Designing an antibody Fv against a DUF5397 family protein from Acidithiobacillus

Target, whose residues carry no prefix: MPPLLENVLYNHEIRRVPMQPHIAGFPHPELIGTFRQFGPFGIPYQILKEGHDTVKGWTVEIEVPQTGERLEYPLKDALDDPEAR

Starting Fv, numbered sequentially along its heavy (H:) and light (L:) chains: VH: DVQLQESGPSLVKPSQTLSLTCSVTGDSITDDIWSWIRKFPGNRLEYMGYVDSDGNTYYNPSLKSRISITRDTSKNQYYLDLNSVTTEDTATYYCANLRDGYWGQGTLVTVSA VL: DIVLTQSPATLSVTPGNSVSLSCRASQSVLSNLHWYQQKSHESPRLLIKYASTLQSGIPSRFSGSGSGTDFTLSINSVETEDFGMYFCQQVLGKPLTFGGGTKLEIK

All structures and binding outcomes here are computed, and none has been tested experimentally.

What happens when H:R99Y and L:L96S enter the starting design? Prediction: binding becomes much less likely. H:R99, in CDR-H3, lay against the similarly charged R85, while L:L96, in CDR-L3, packed against F41. The variant cannot be placed reliably, so its contacts are unknown, but losing leucine's hydrophobic surface may outweigh any relief from repulsion.

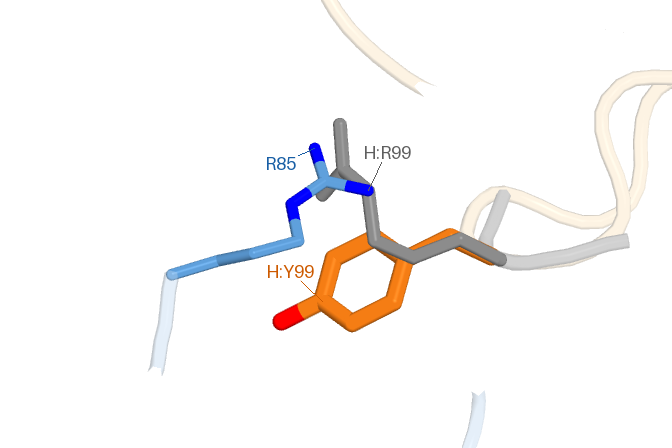
H:R99Y beside R85, with old side chains gray, new ones orange and target residues blue. These views use one predicted model apiece and draw its polar contacts as dashes; the text follows the consensus of the predictions, so the two can differ.

What about H:L98P, L:S31N and L:N32D? Prediction: this variant is far less likely to bind, and its position is uncertain. H:L98 rested on F41. In CDR-L1, L:S31 grazed I43 and T67, and L:N32 hydrogen-bonded to the I43 backbone. Proline may distort CDR-H3, and aspartate lacks asparagine's hydrogen-bond donor.

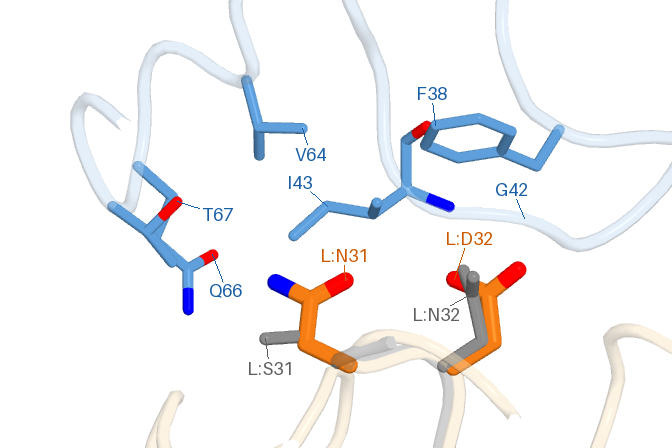
L:N32D and L:S31N on the earlier pose, near F38, G42, I43 and T67.

How do H:L98N and L:L96V fare? Prediction: the chance of binding falls sharply. The Fv adopts a different pose, where H:N98 touches F41 and hydrogen-bonds to its backbone and to Q37, while L:V96 meets P40 instead of F41. These bonds apparently cannot replace leucines around an aromatic ring.

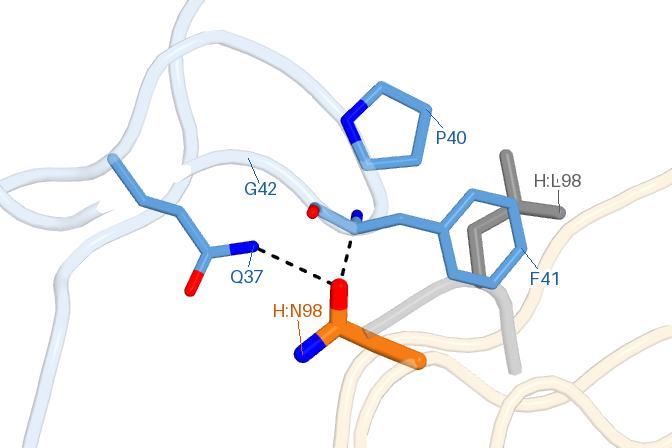
H:L98N in the new pose, with Q37, P40, F41 and G42.

What follows from H:I33L, L:S31R and L:T53A? Prediction: binding is less likely, so the starting design stays. H:L33, in CDR-H1, keeps isoleucine's contacts with P40 and F41, and L:R31 settles against T67. In CDR-L2, alanine lacks the hydroxyl of L:T53, and the hydrogen bond to Q66 disappears, a plausible cost.

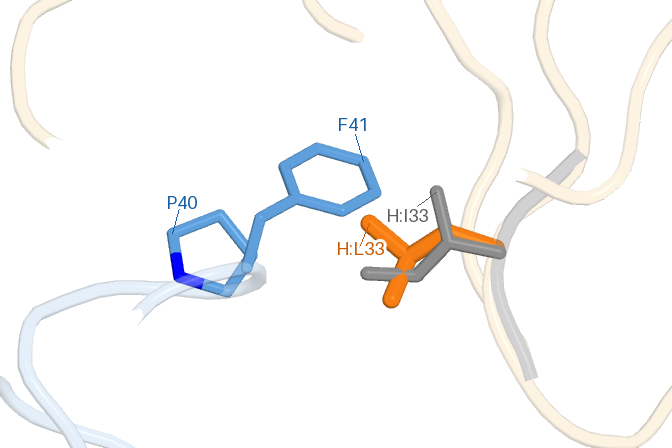
H:I33L beside P40 and F41.

Where do H:S53Y and H:R99N lead? Prediction: the variant is more likely to bind and becomes the best design so far. H:S53, in CDR-H2, had no stable contact, whereas tyrosine lies against R85 and hydrogen-bonds to it. H:N99 only brushes P40 and F41, but removes the positive charge near R85. Either substitution could help. Elsewhere, L:L30 gains contact with L71, and L:S52 loses its hydrogen bond to Q66.

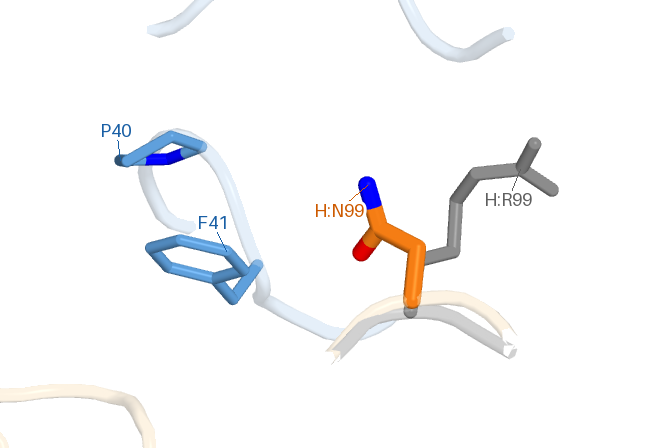
H:R99N near P40 and F41.

Does exchanging leucine for isoleucine, in H:L98I and L:L30I, matter? Prediction: binding grows more likely, and both substitutions carry forward. H:I98 still meets F41, and L:I30 still meets F38 and L71, while L:S31 gains a hydrogen bond to E69. Branching nearer the backbone may improve the fit, though the unchanged partners explain little.

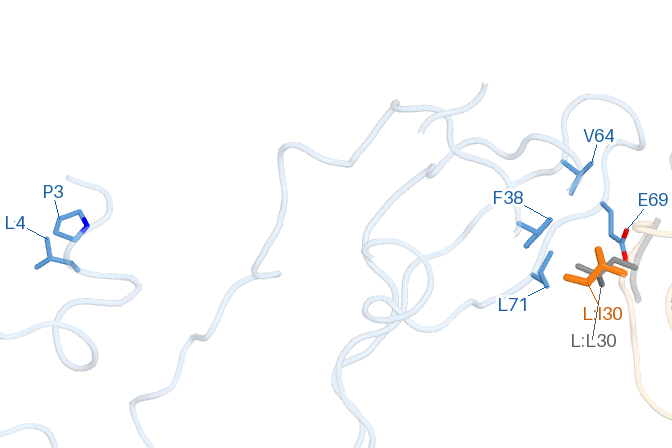
L:L30I among F38, V64, E69 and L71.

What do H:Y53K and L:V91W do? Prediction: they make binding much less likely than for the best design so far. Lysine loses tyrosine's hold on R85, whose charge it shares. In CDR-L3, L:W91 reaches P40 as well as valine's partner F41, but the pose shifts. H:Y50 and L:L96 leave F41, although H:N99 gains it, and L:Y50 loses its bond to the G42 backbone. Tryptophan may crowd its neighbours out.

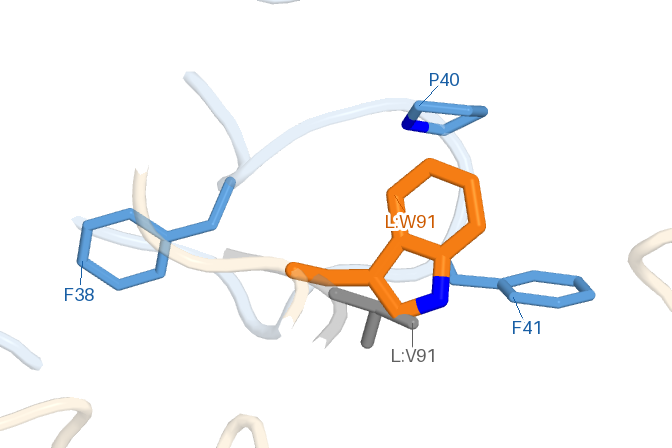
L:V91W with F38, P40 and F41.

And the arginines of L:N32R and L:Y50R? Prediction: binding is far less likely, with no dependable pose. L:N32 touched F38 and bonded to the I43 backbone. L:Y50, in CDR-L2, lay against G42 and I43 and bonded to the backbone of F41 and G42. Long, charged side chains probably suit this close approach poorly.

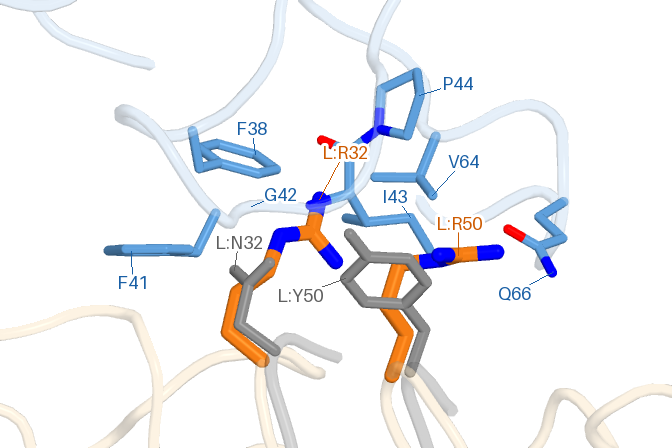
L:Y50R and L:N32R on the earlier pose, near F38, F41, G42 and I43.

What comes of H:T57F and H:N99Y? Prediction: binding is about as likely as before, and neither is kept. H:F57, in CDR-H2, makes no lasting contact, like the threonine it replaces. H:Y99 packs against R85, and H:D32 gains a salt bridge there, but H:Y53 stops packing against it and L:S31 loses its bond to E69. Gains and losses seem to cancel. Tyrosine is tolerated at H:99 here, which casts suspicion on L:L96S in the first variant.

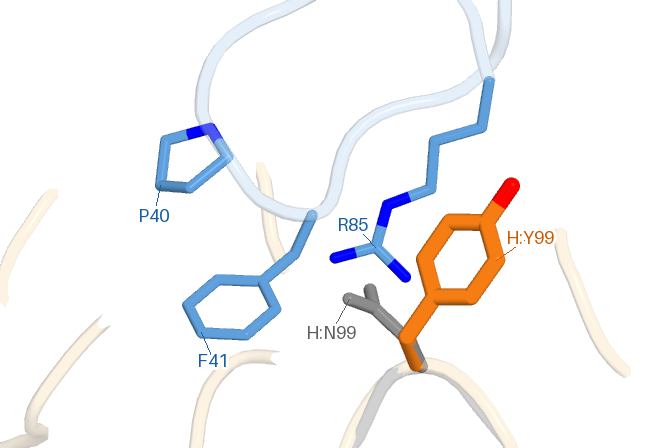
H:N99Y with P40, F41 and R85.

How does CDR-L3 respond to L:L92F, L:K94E and L:P95L? Prediction: the likelihood of binding rises, making this the best design so far. L:F92 replaces leucine against F38, pairing aromatic rings. L:E94 touches P40, which lysine no longer reached, while L:95 stays out of contact. L:G93 gains a backbone-to-backbone hydrogen bond with F38, although L:Y50 loses its bond to G42. The loop may sit better, but no single substitution can take the credit.

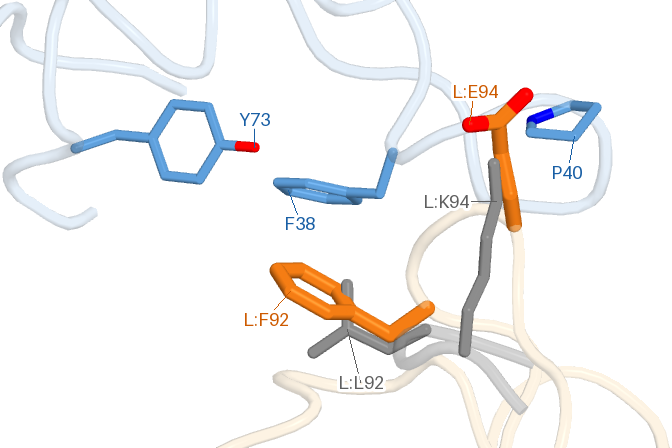
L:L92F and L:K94E with F38, P40 and Y73.

What if H:Y53W accompanies H:I98R? Prediction: the variant is much less likely to bind and has no trustworthy placement. Tryptophan lacks the hydroxyl that tyrosine could offer R85, and arginine brings charge where isoleucine met F41. Either might disrupt the interface.

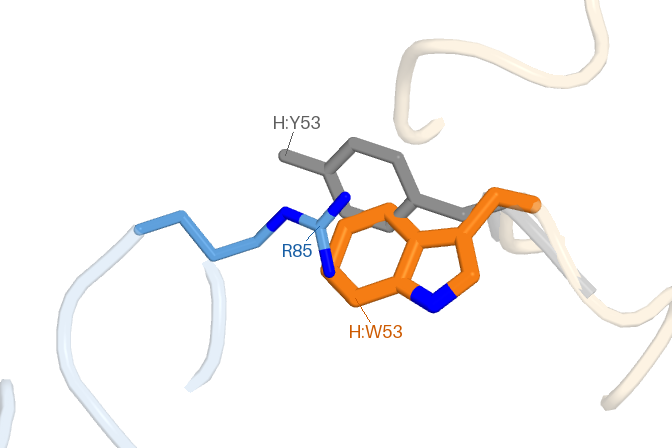
H:Y53W on the earlier pose, beside R85.

What is the effect of L:T53N and L:V91Y? Prediction: binding becomes far less likely, again without a reliable pose. L:T53 bonded to Q66, and asparagine, though polar, has a different reach. Tyrosine, like tryptophan earlier, may be too bulky for valine's place beside F41.

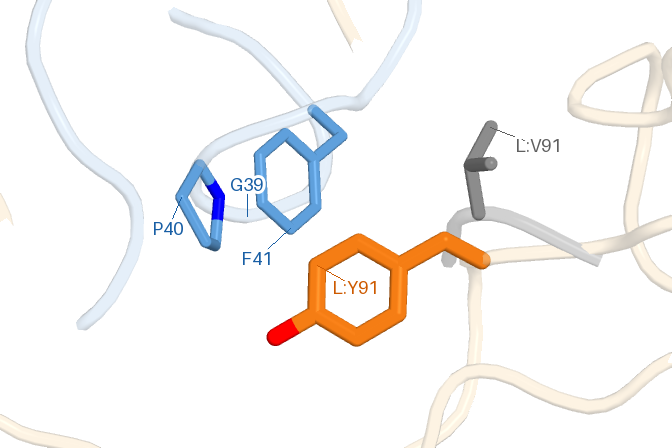
L:V91Y near G39, P40 and F41.

How about H:Y53F, H:I98Q and L:G93V? Prediction: the prospects for binding drop steeply. Without the hydroxyl, H:F53 no longer holds R85. H:Q98 still touches F41, but with a polar side chain. L:V93 loses glycine's backbone bond to F38, perhaps because valine restricts the loop's shape. Each could contribute.

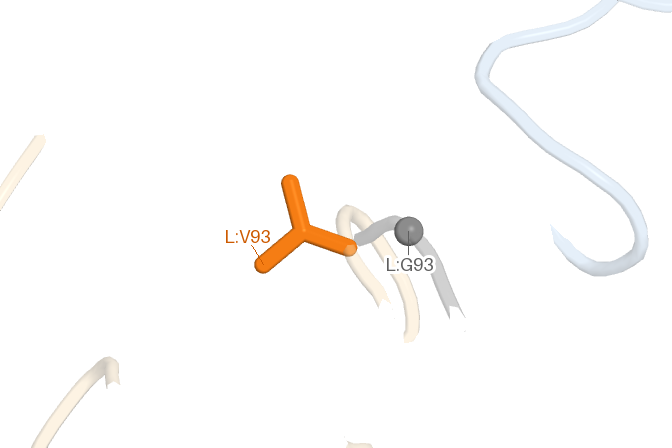
L:G93V, with no target residue close enough to be drawn.

What changes with L:N32L and L:V91L? Prediction: binding is much less likely. L:L32 packs against F38, G42 and I43 but cannot make asparagine's bond to the I43 backbone. L:L91 still touches F41. Elsewhere, H:Y53 stops packing against R85, L:T53 loses its bond to Q66, and the framework residue L:S67 loses its bond to E69. Extra hydrophobic bulk seems a poor trade for these interactions.

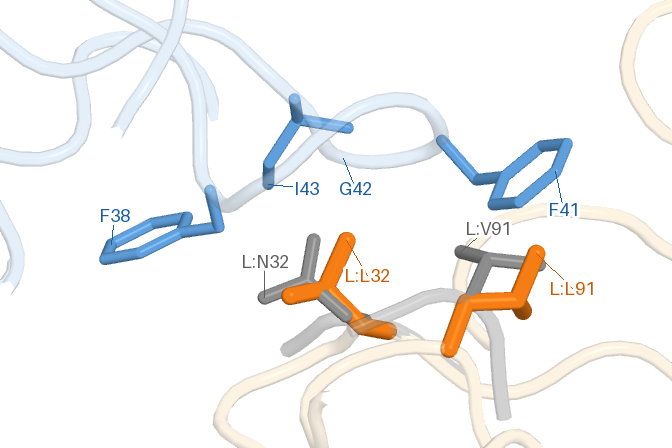
L:N32L and L:V91L with F38, F41, G42 and I43.

Where do H:Y58F, H:I98L and L:L96P leave things? Prediction: the likelihood of binding is essentially unchanged, and the best design so far stays. H:58, in CDR-H2, makes no stable contact either way. H:L98 and L:P96 both preserve nonpolar contact with F41, which may explain the tolerance, although L:E94 loses P40.

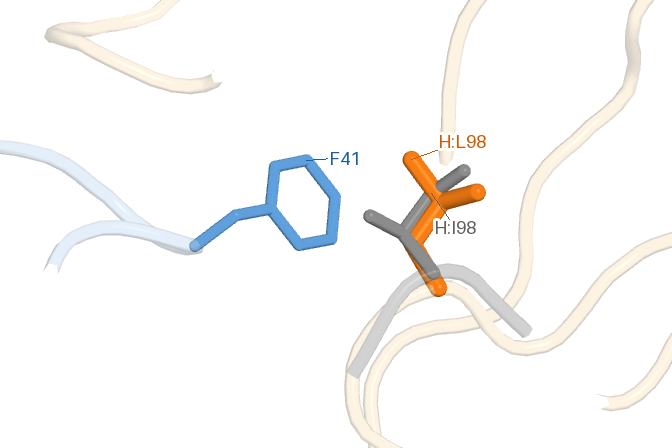
H:I98L beside F41.

What results from H:I98A and L:I30Y? Prediction: this variant is far less likely to bind. H:A98 still touches F41, with less surface to offer. L:Y30 adds Y73 to isoleucine's partners F38 and L71, but H:Y50 loses P40, L:S67 its bond to E69, and L:G93 its bond to F38. An underfilled space at one position or crowding at the other could be responsible.

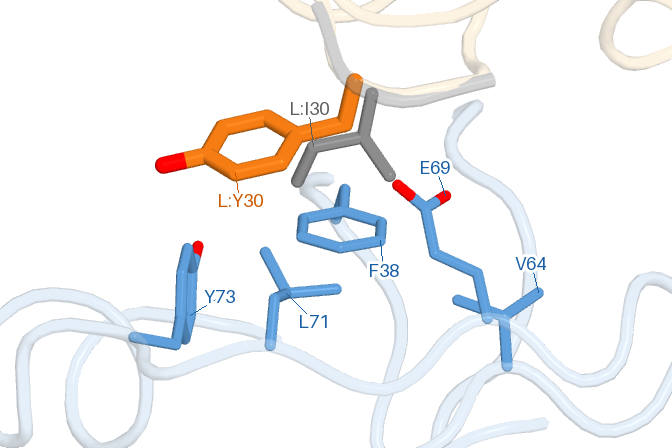
L:I30Y among F38, V64, E69, L71 and Y73.

The best design overall carries H:S53Y, H:L98I, H:R99N, L:L30I, L:L92F, L:K94E and L:P95L. By the model, it is far more likely to bind than the starting Fv, and its interface is confidently predicted.

Final sequence: VH: DVQLQESGPSLVKPSQTLSLTCSVTGDSITDDIWSWIRKFPGNRLEYMGYVDYDGNTYYNPSLKSRISITRDTSKNQYYLDLNSVTTEDTATYYCANINDGYWGQGTLVTVSA VL: DIVLTQSPATLSVTPGNSVSLSCRASQSVISNLHWYQQKSHESPRLLIKYASTLQSGIPSRFSGSGSGTDFTLSINSVETEDFGMYFCQQVFGELLTFGGGTKLEIK

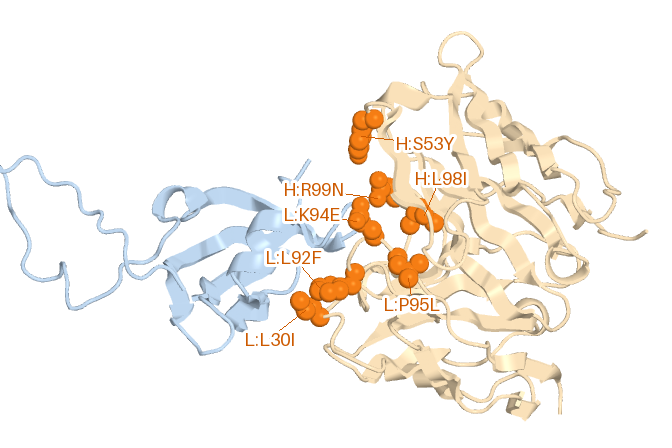
The final complex, with the target pale blue, the binder pale orange and side chains that differ from the start as orange spheres.

What does this target want from a binder? Because substitutions came in groups, preferences at single positions remain inferences. The predictions favor a nonpolar enclosure for F41, built from H:I33, H:Y50, isoleucine or leucine at H:98, a compact L:V91, and leucine or proline at L:96. Around F38 they favor L:I30, which also reaches L71, an aromatic L:F92, and L:G93 for its backbone bond, with L:E94 against P40.

Among polar contacts, they favor L:N32 and L:Y50 on the backbone from F41 to I43, L:T53 on Q66, and L:S31 and L:S67 on E69. R85 appears best met by H:Y53, with an uncharged residue at H:99. They argue against polar, charged, tiny or proline residues at H:98, larger side chains at L:91, positive charge near R85, and trading established hydrogen bonds for bulk.